Designing a minibinder against TsaE

The target is the tRNA threonylcarbamoyladenosine biosynthesis protein TsaE from Nitrospirota: MARAVSSRGLVLNSRRETELIGKSIGRVLREGDVIALIGDLGAGKTALVHGIVSGLDAPPSVVTSPTFMLMHRYHGRVPLIHMDLYRLSSLEEAEAVGLAEVFTDDAVTAVEWADRFPTLLPSDRLELRLSHRTFTSRSIQFMAQGTRSRSLLARIRKALPSMQKQGQPPRPGPSEKRKASIR

The starting design is a 71-residue minibinder: SKLNPKKFVERYLKKYYKIFSELDKDLGRRFKEKSLEIIKNGKNPWEAAKKFLDALLEFYREFKRIEAERQ

The predicted pose of the binder on its target:
Amino acid sequence: MARAVSSRGLVLNSRRETELIGKSIGRVLREGDVIALIGDLGAGKTALVHGIVSGLDAPPSVVTSPTFMLMHRYHGRVPLIHMDLYRLSSLEEAEAVGLAEVFTDDAVTAVEWADRFPTLLPSDRLELRLSHRTFTSRSIQFMAQGTRSRSLLARIRKALPSMQKQGQPPRPGPSEKRKASIR
Amino acid sequence: SKLNPKKFVERYLKKYYKIFSELDKDLGRRFKEKSLEIIKNGKNPWEAAKKFLDALLEFYREFKRIEAERQ
């Protein structure tokens, strides 16, 4: 019973802000959570993952370029598997090398370029769509697809004050719709 | 479910050594040699699994090229 839930986007004006949002997400992740990171090159996917790793309290690790790696594992409060589907030419390749088996109940999985092969991922996932806005700013849209990911999104909204006001119903009164924006 | 990186590597090495060797004995031999080198030199099982996946992808691509050439 998968059901998508979206939230209005956040605006991030620097790499540091992207990492801080990632840290807040990392602090509320639980085993089995799946995050699908979607966006063009330079949209902040890897910076967000670095923030998530920090939020999981992972010990410092030697940073290696993720450009040519299929996956990397971080050990923190819960294990995080970081996958990047950019190098793959087809779903057949992903399945042949066993990437579908990486989605386990005892780890969090964060997948960059997840929209390249969406059927590789569990249907119950939180999609984060990152977009360029300016040279230095980005936006993130959230979409939860399933019960676990809706619970995750709720935990994220509670942890991020800028998101807590997005879902409040309008007050009773005149039938004017409230402008829905986050600055 | 839980992933054991050593067992994952051993399972896929055994599987693809057979598949690659049935198509081309030299391909199978080179894959096995590279895989064993990765396992021997890995700092830990997860680092070995990471490098093994990269190698497996490249050998799988070579396998598909050879397979296509023989059609």
């Amino acid at each position: 019973m998968a059901r998508a839930v979206s939230s209005r986007g956040l605006v991030l004006n620097s790499r540091r802000e992207t990492e801080l949002i990632g840290k807040s997400i990392g602090r509320v992740l639980r085993e089995g959570d799946v995050i699908a990171l979607i966006g063009d090159l330079g949209a902040g996917k890897t910076a967000l993952v670095h923030g998530i790793v920090s939020g999981l309290d992972a010990p410092p690790s030697v940073v290696t370029s993720p450009t040519f790696m299929l996956m990397h594992r971080y050990h923190g409060r819960v294990p995080l598997i970081h996958m990047d589907l950019y190098r793959l030419s087809s779903l057949e390749e992903a399945e042949a090398v066993g990437l579908a088996e990486v989605f386990t109940d005892d780890a969090v999985t964060a997948v960059e370029w997840a929209d390249r092969f969406p059927t590789l991922l569990p249907s119950d996932r939180l999609e984060l769509r990152l977009s360029h806005r300016t040279f230095t700013s980005r936006s993130i849209q959230f979409m939860a697809q399933g019960t676990r990911s809706r619970s995750l999104l709720a935990r994220i909204r509670k942890a991020l004050p800028s998101m807590q006001k997005q879902g409040q119903p309008p007050r009773p009164g005149p039938s004017e719709k409230r402008k829905a924006s986050i600055r | 479910s839980k992933l054991n990186p050593k067992k994952f590597v051993e399972r896929y090495l055994k599987k693809y050594y057979k598949i690659f060797s049935e198509l081309d004995k030299d391909l199978g031999r080179r894959f096995k040699e590279k895989s064993l080198e990765i396992i021997k030199n890995g700092k830990n099982p997860w680092e070995a699994a990471k490098k093994f996946l990269d190698a497996l992808l490249e050998f799988y691509r070579e396998f598909k090229r050879i397979e296509a050439e023989r059609q």

The site on TsaE has a nonpolar center, including M69, L70, M71, A96 and V97, bordered by H72, R73, R87 and the acidic E92, E93 and E101. The binder lays helix 3 across this surface, while helix 1 meets the stretch from A96 to E101 and the N-terminal loop reaches target D105 and D106. All structures and effects on binding here are computed, and none has been tested experimentally. Each mutation is made in the current lead, at first the starting design, and compared with it.

Round 1 tests R61N, and predicted affinity falls sharply. In helix 3, the arginine forms a salt bridge with target E93 and a hydrogen bond to the backbone of target R87, despite their like charges. The variant cannot be placed reliably, probably because asparagine is too short and lacks the charge to replace those links.

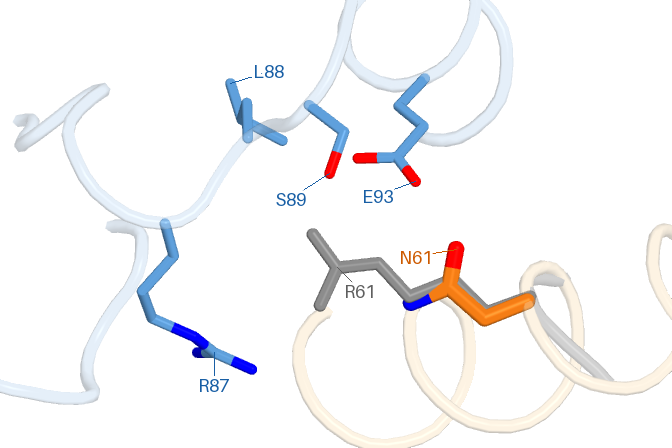
R61N overlaid on the earlier pose, with the old side chain gray, the new one orange, and target R87, L88, S89 and E93 blue. Throughout, dashed lines are the polar contacts of just the one model drawn; the description keeps to bonds found in a majority of the models.

In round 2, F8R underperforms in silico. This helix 1 phenylalanine rests against target G98 and E101. Arginine instead hydrogen-bonds to the G98 backbone and pairs with E101, while binder S1 loses its bonds to target D105. The new polar contacts apparently do not repay what is lost.

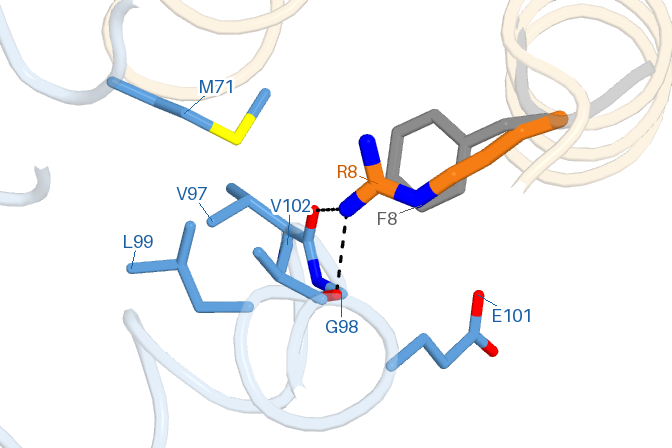
F8R beside target V97, G98, E101 and V102.

Round 3, Y16V, brings a large predicted loss. The helix 1 tyrosine lies against target A96 and hydrogen-bonds to its backbone. Valine has neither the reach nor the hydroxyl, which may explain why no convincing complex emerges.

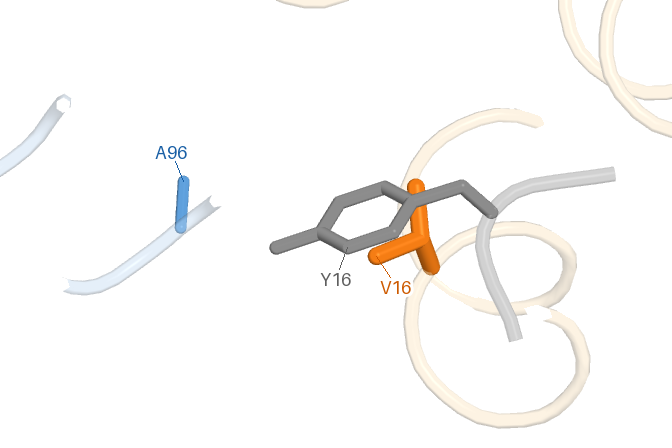
Y16V beside target A96.

W46Y, in round 4, comes out behind in the prediction. Tryptophan in helix 3 spans target M71, R73 and I81, whereas tyrosine touches only R73. The smaller ring seems unable to cover the nonpolar part of these strands.

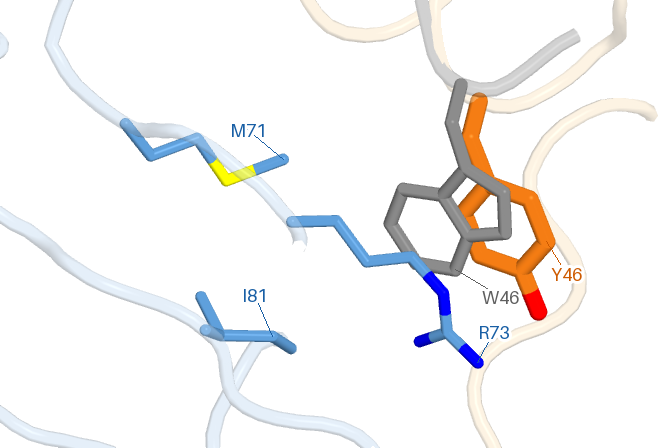
W46Y with target M71, R73 and I81.

Round 5 tries K2Y in the N-terminal loop, and predicted affinity falls. Both side chains lie against target D106, so the contacts do not explain the result, though removing a positive charge near an aspartate may matter.

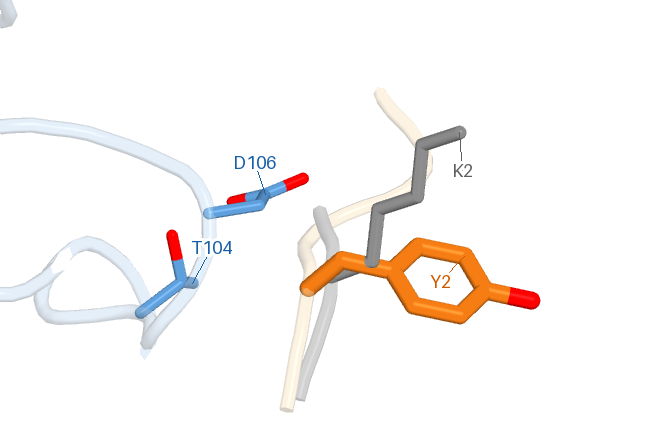
K2Y near target T104 and D106.

With L57I, round 6 gives a predicted loss. From helix 3, leucine fits among target L70, L88, E93 and V97. Isoleucine keeps only E93 and V97, and binder D54 and E58 lose their salt bridges to target R87. Branching closer to the backbone probably suits this pocket less well.

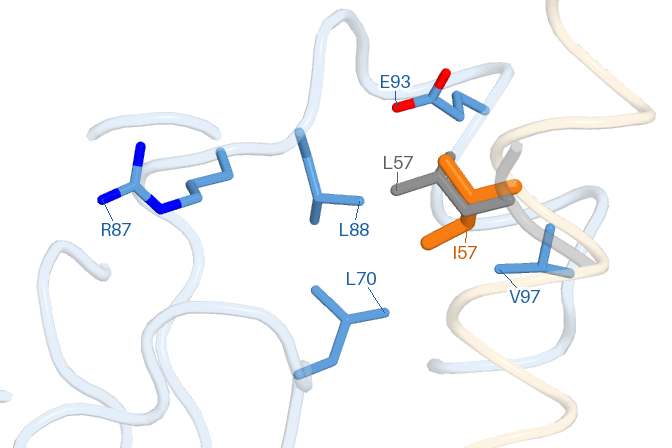
L57I among target L70, L88, E93 and V97.

Round 7 makes D54P, and predicted affinity rises. The helix 3 aspartate touches target M69, hydrogen-bonds to the L70 backbone and pairs with R87. Proline gives up those polar links and sits against target F68 and M69, while binder K50 loses its hold on target M71 and its hydrogen bond to H72. Proline often disrupts helices, but here its compact nonpolar ring seems to suit the target loop. The current lead now carries D54P.

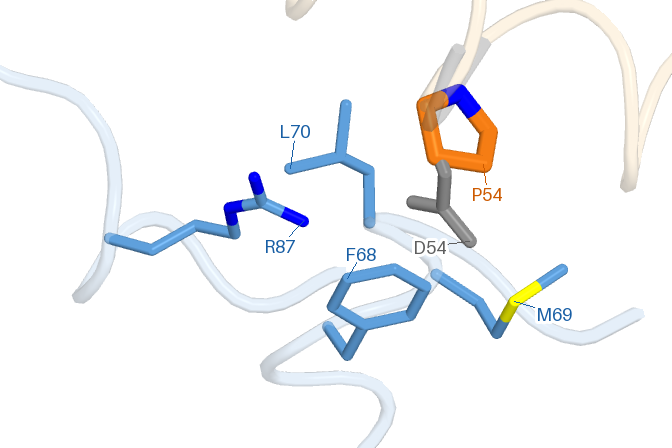
D54P with target F68, M69, L70 and R87.

In round 8, L57F comes out far behind in the prediction. Leucine now touches target R87 as well as L70, L88, E93 and V97, while phenylalanine yields no dependable binding geometry. Taken with L57I, this suggests a pocket that selects for shape as well as hydrophobicity.

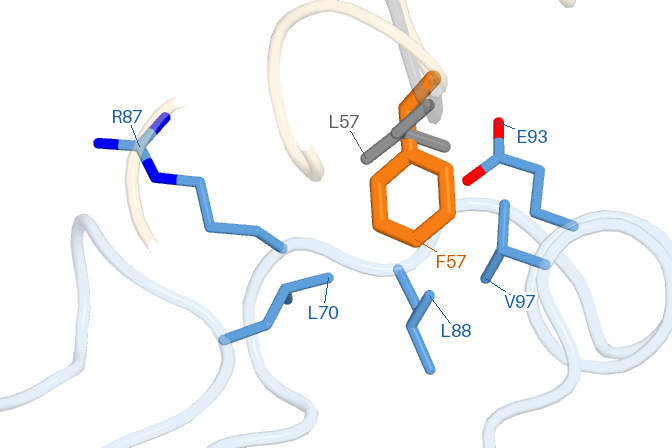
L57F among target L70, R87, L88, E93 and V97.

Round 9 tests Y16I, which underperforms heavily in silico. The tyrosine that engages target A96 is gone, and the binder's placement becomes uncertain. As with valine, a branched aliphatic group appears to be no substitute for a long ring tipped with a hydrogen-bond donor.

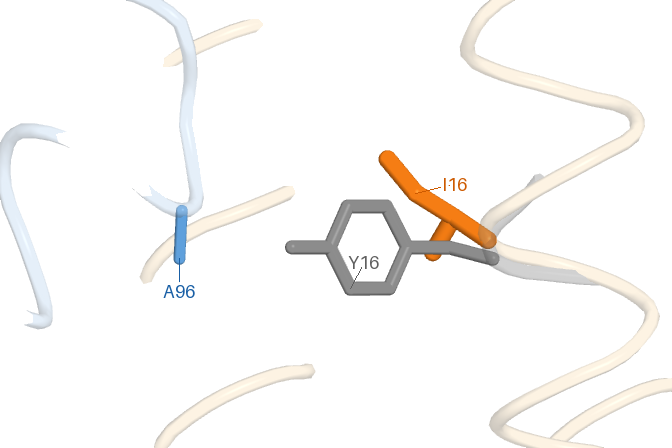
Y16I overlaid on the earlier pose, beside target A96.

P54I, in round 10, produces a large predicted loss. Isoleucine retains proline's contact with target M69 but not F68. Binder K50 regains its hydrogen bond to target H72, yet binder W46 parts from target M71 and I81. The bulkier residue may shift how helix 3 sits.

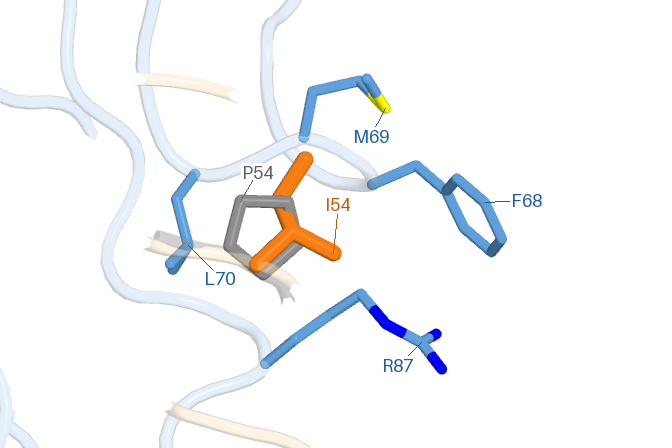
P54I with target F68, M69, L70 and R87.

Round 11 tries P54S, and predicted affinity falls. Serine touches target M69 and hydrogen-bonds to R87, but lacks the F68 contact. Of the residues tried at binder position 54, only proline engages target F68, a plausible source of its advantage.

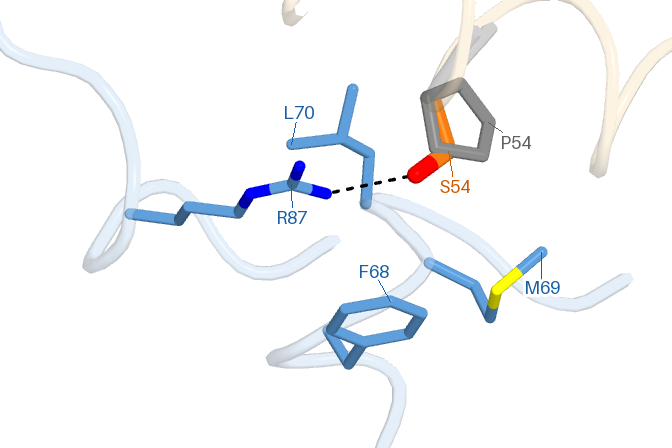
P54S with target F68, M69, L70 and R87.

In round 12, K2R leaves predicted affinity about level. Arginine keeps lysine's contact with target D106 and adds a salt bridge. Ion pairs between loops often contribute little because water competes for the charges, which may apply here. The current lead keeps K2.

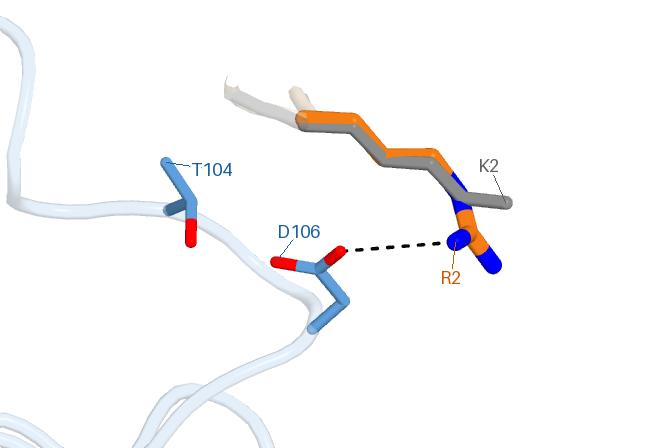
K2R near target T104 and D106.

Round 13 makes Y60K, and predicted affinity falls steeply. The helix 3 tyrosine hydrogen-bonds to target E92 and lies over E93 and A96. Lysine might seem a match for these glutamates, yet the variant has no trustworthy placement. Charge alone seems unable to replace the ring.

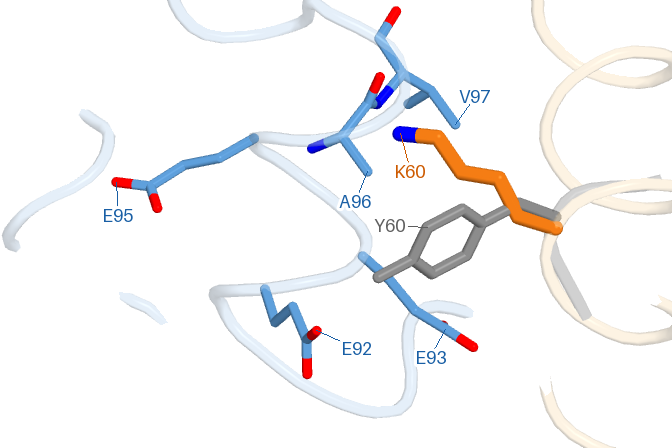
Y60K overlaid on the earlier pose, near target E92, E93 and A96.

K50E, in round 14, outperforms the current lead in silico. In that lead, this helix 3 lysine touches only target M69. Glutamate lies against target H72 and hydrogen-bonds to both H72 and the R73 backbone, while binder K51 picks up target M69 and binder L53 regains target V97. A hydrogen-bond acceptor appears to suit this strand. K50E is carried forward alongside D54P.

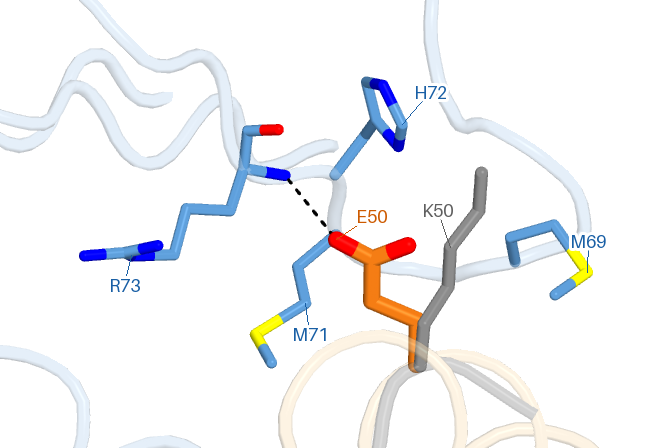
K50E with target M69, M71, H72 and R73.

Round 15, S1K, is essentially a tie in the prediction. Both residues make the same backbone hydrogen bonds with target D105, so the side chain probably matters little. S1 stays.

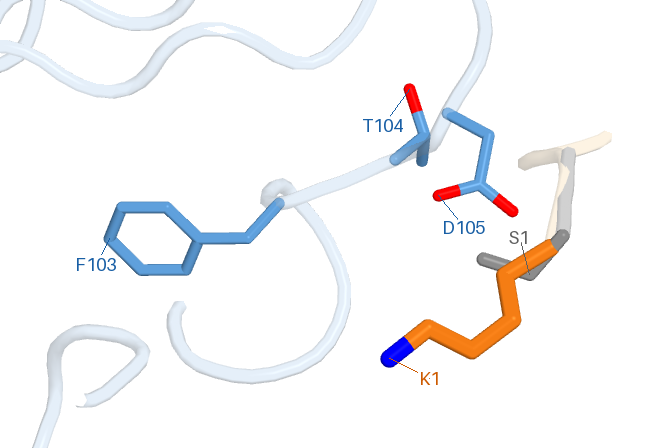
S1K near target F103, T104 and D105.

In round 16, Y12H makes little predicted difference. The helix 1 tyrosine rests on target V97, G98 and E101 and hydrogen-bonds to E101. Histidine keeps only the hydrogen bond, suggesting that the packing here is dispensable. Y12 is retained.

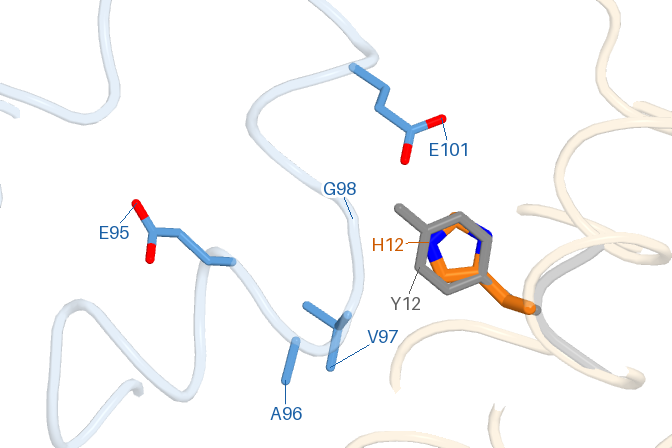
Y12H beside target V97, G98 and E101.

The best design combines D54P and K50E, has a confidently modeled interface, and comes out far ahead of the start in the prediction: SKLNPKKFVERYLKKYYKIFSELDKDLGRRFKEKSLEIIKNGKNPWEAAEKFLPALLEFYREFKRIEAERQ

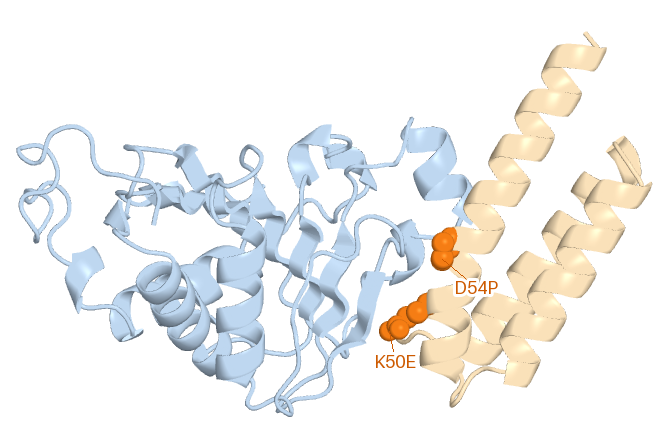
The final complex, with the target pale blue, the binder pale orange, and the side chains introduced by K50E and D54P as orange spheres.

The predictions favor a binder whose helix 3 closely matches the shape of the site. That means tryptophan at binder position 46 over target M71, R73 and I81, proline at 54 against target F68 and M69, and leucine at 57 among target L70, L88 and V97. Around this core they favor glutamate at binder position 50 for target H72 and the R73 backbone, arginine at 61 for target E93 and the R87 backbone, and tyrosines at 16 and 60 that combine contact with target A96 and hydrogen bonding. Phenylalanine is preferred at binder position 8 and a positive residue at 2, while 1 tolerates lysine and 12 tolerates histidine.

The predictions disfavor smaller side chains at binder positions 16, 46 and 61, added bulk or altered branching at 54 and 57, and charged residues in place of the rings at 8 and 60. An extra salt bridge or hydrogen bond does not by itself raise predicted affinity, and it seems a poor trade when it displaces a ring that already fits.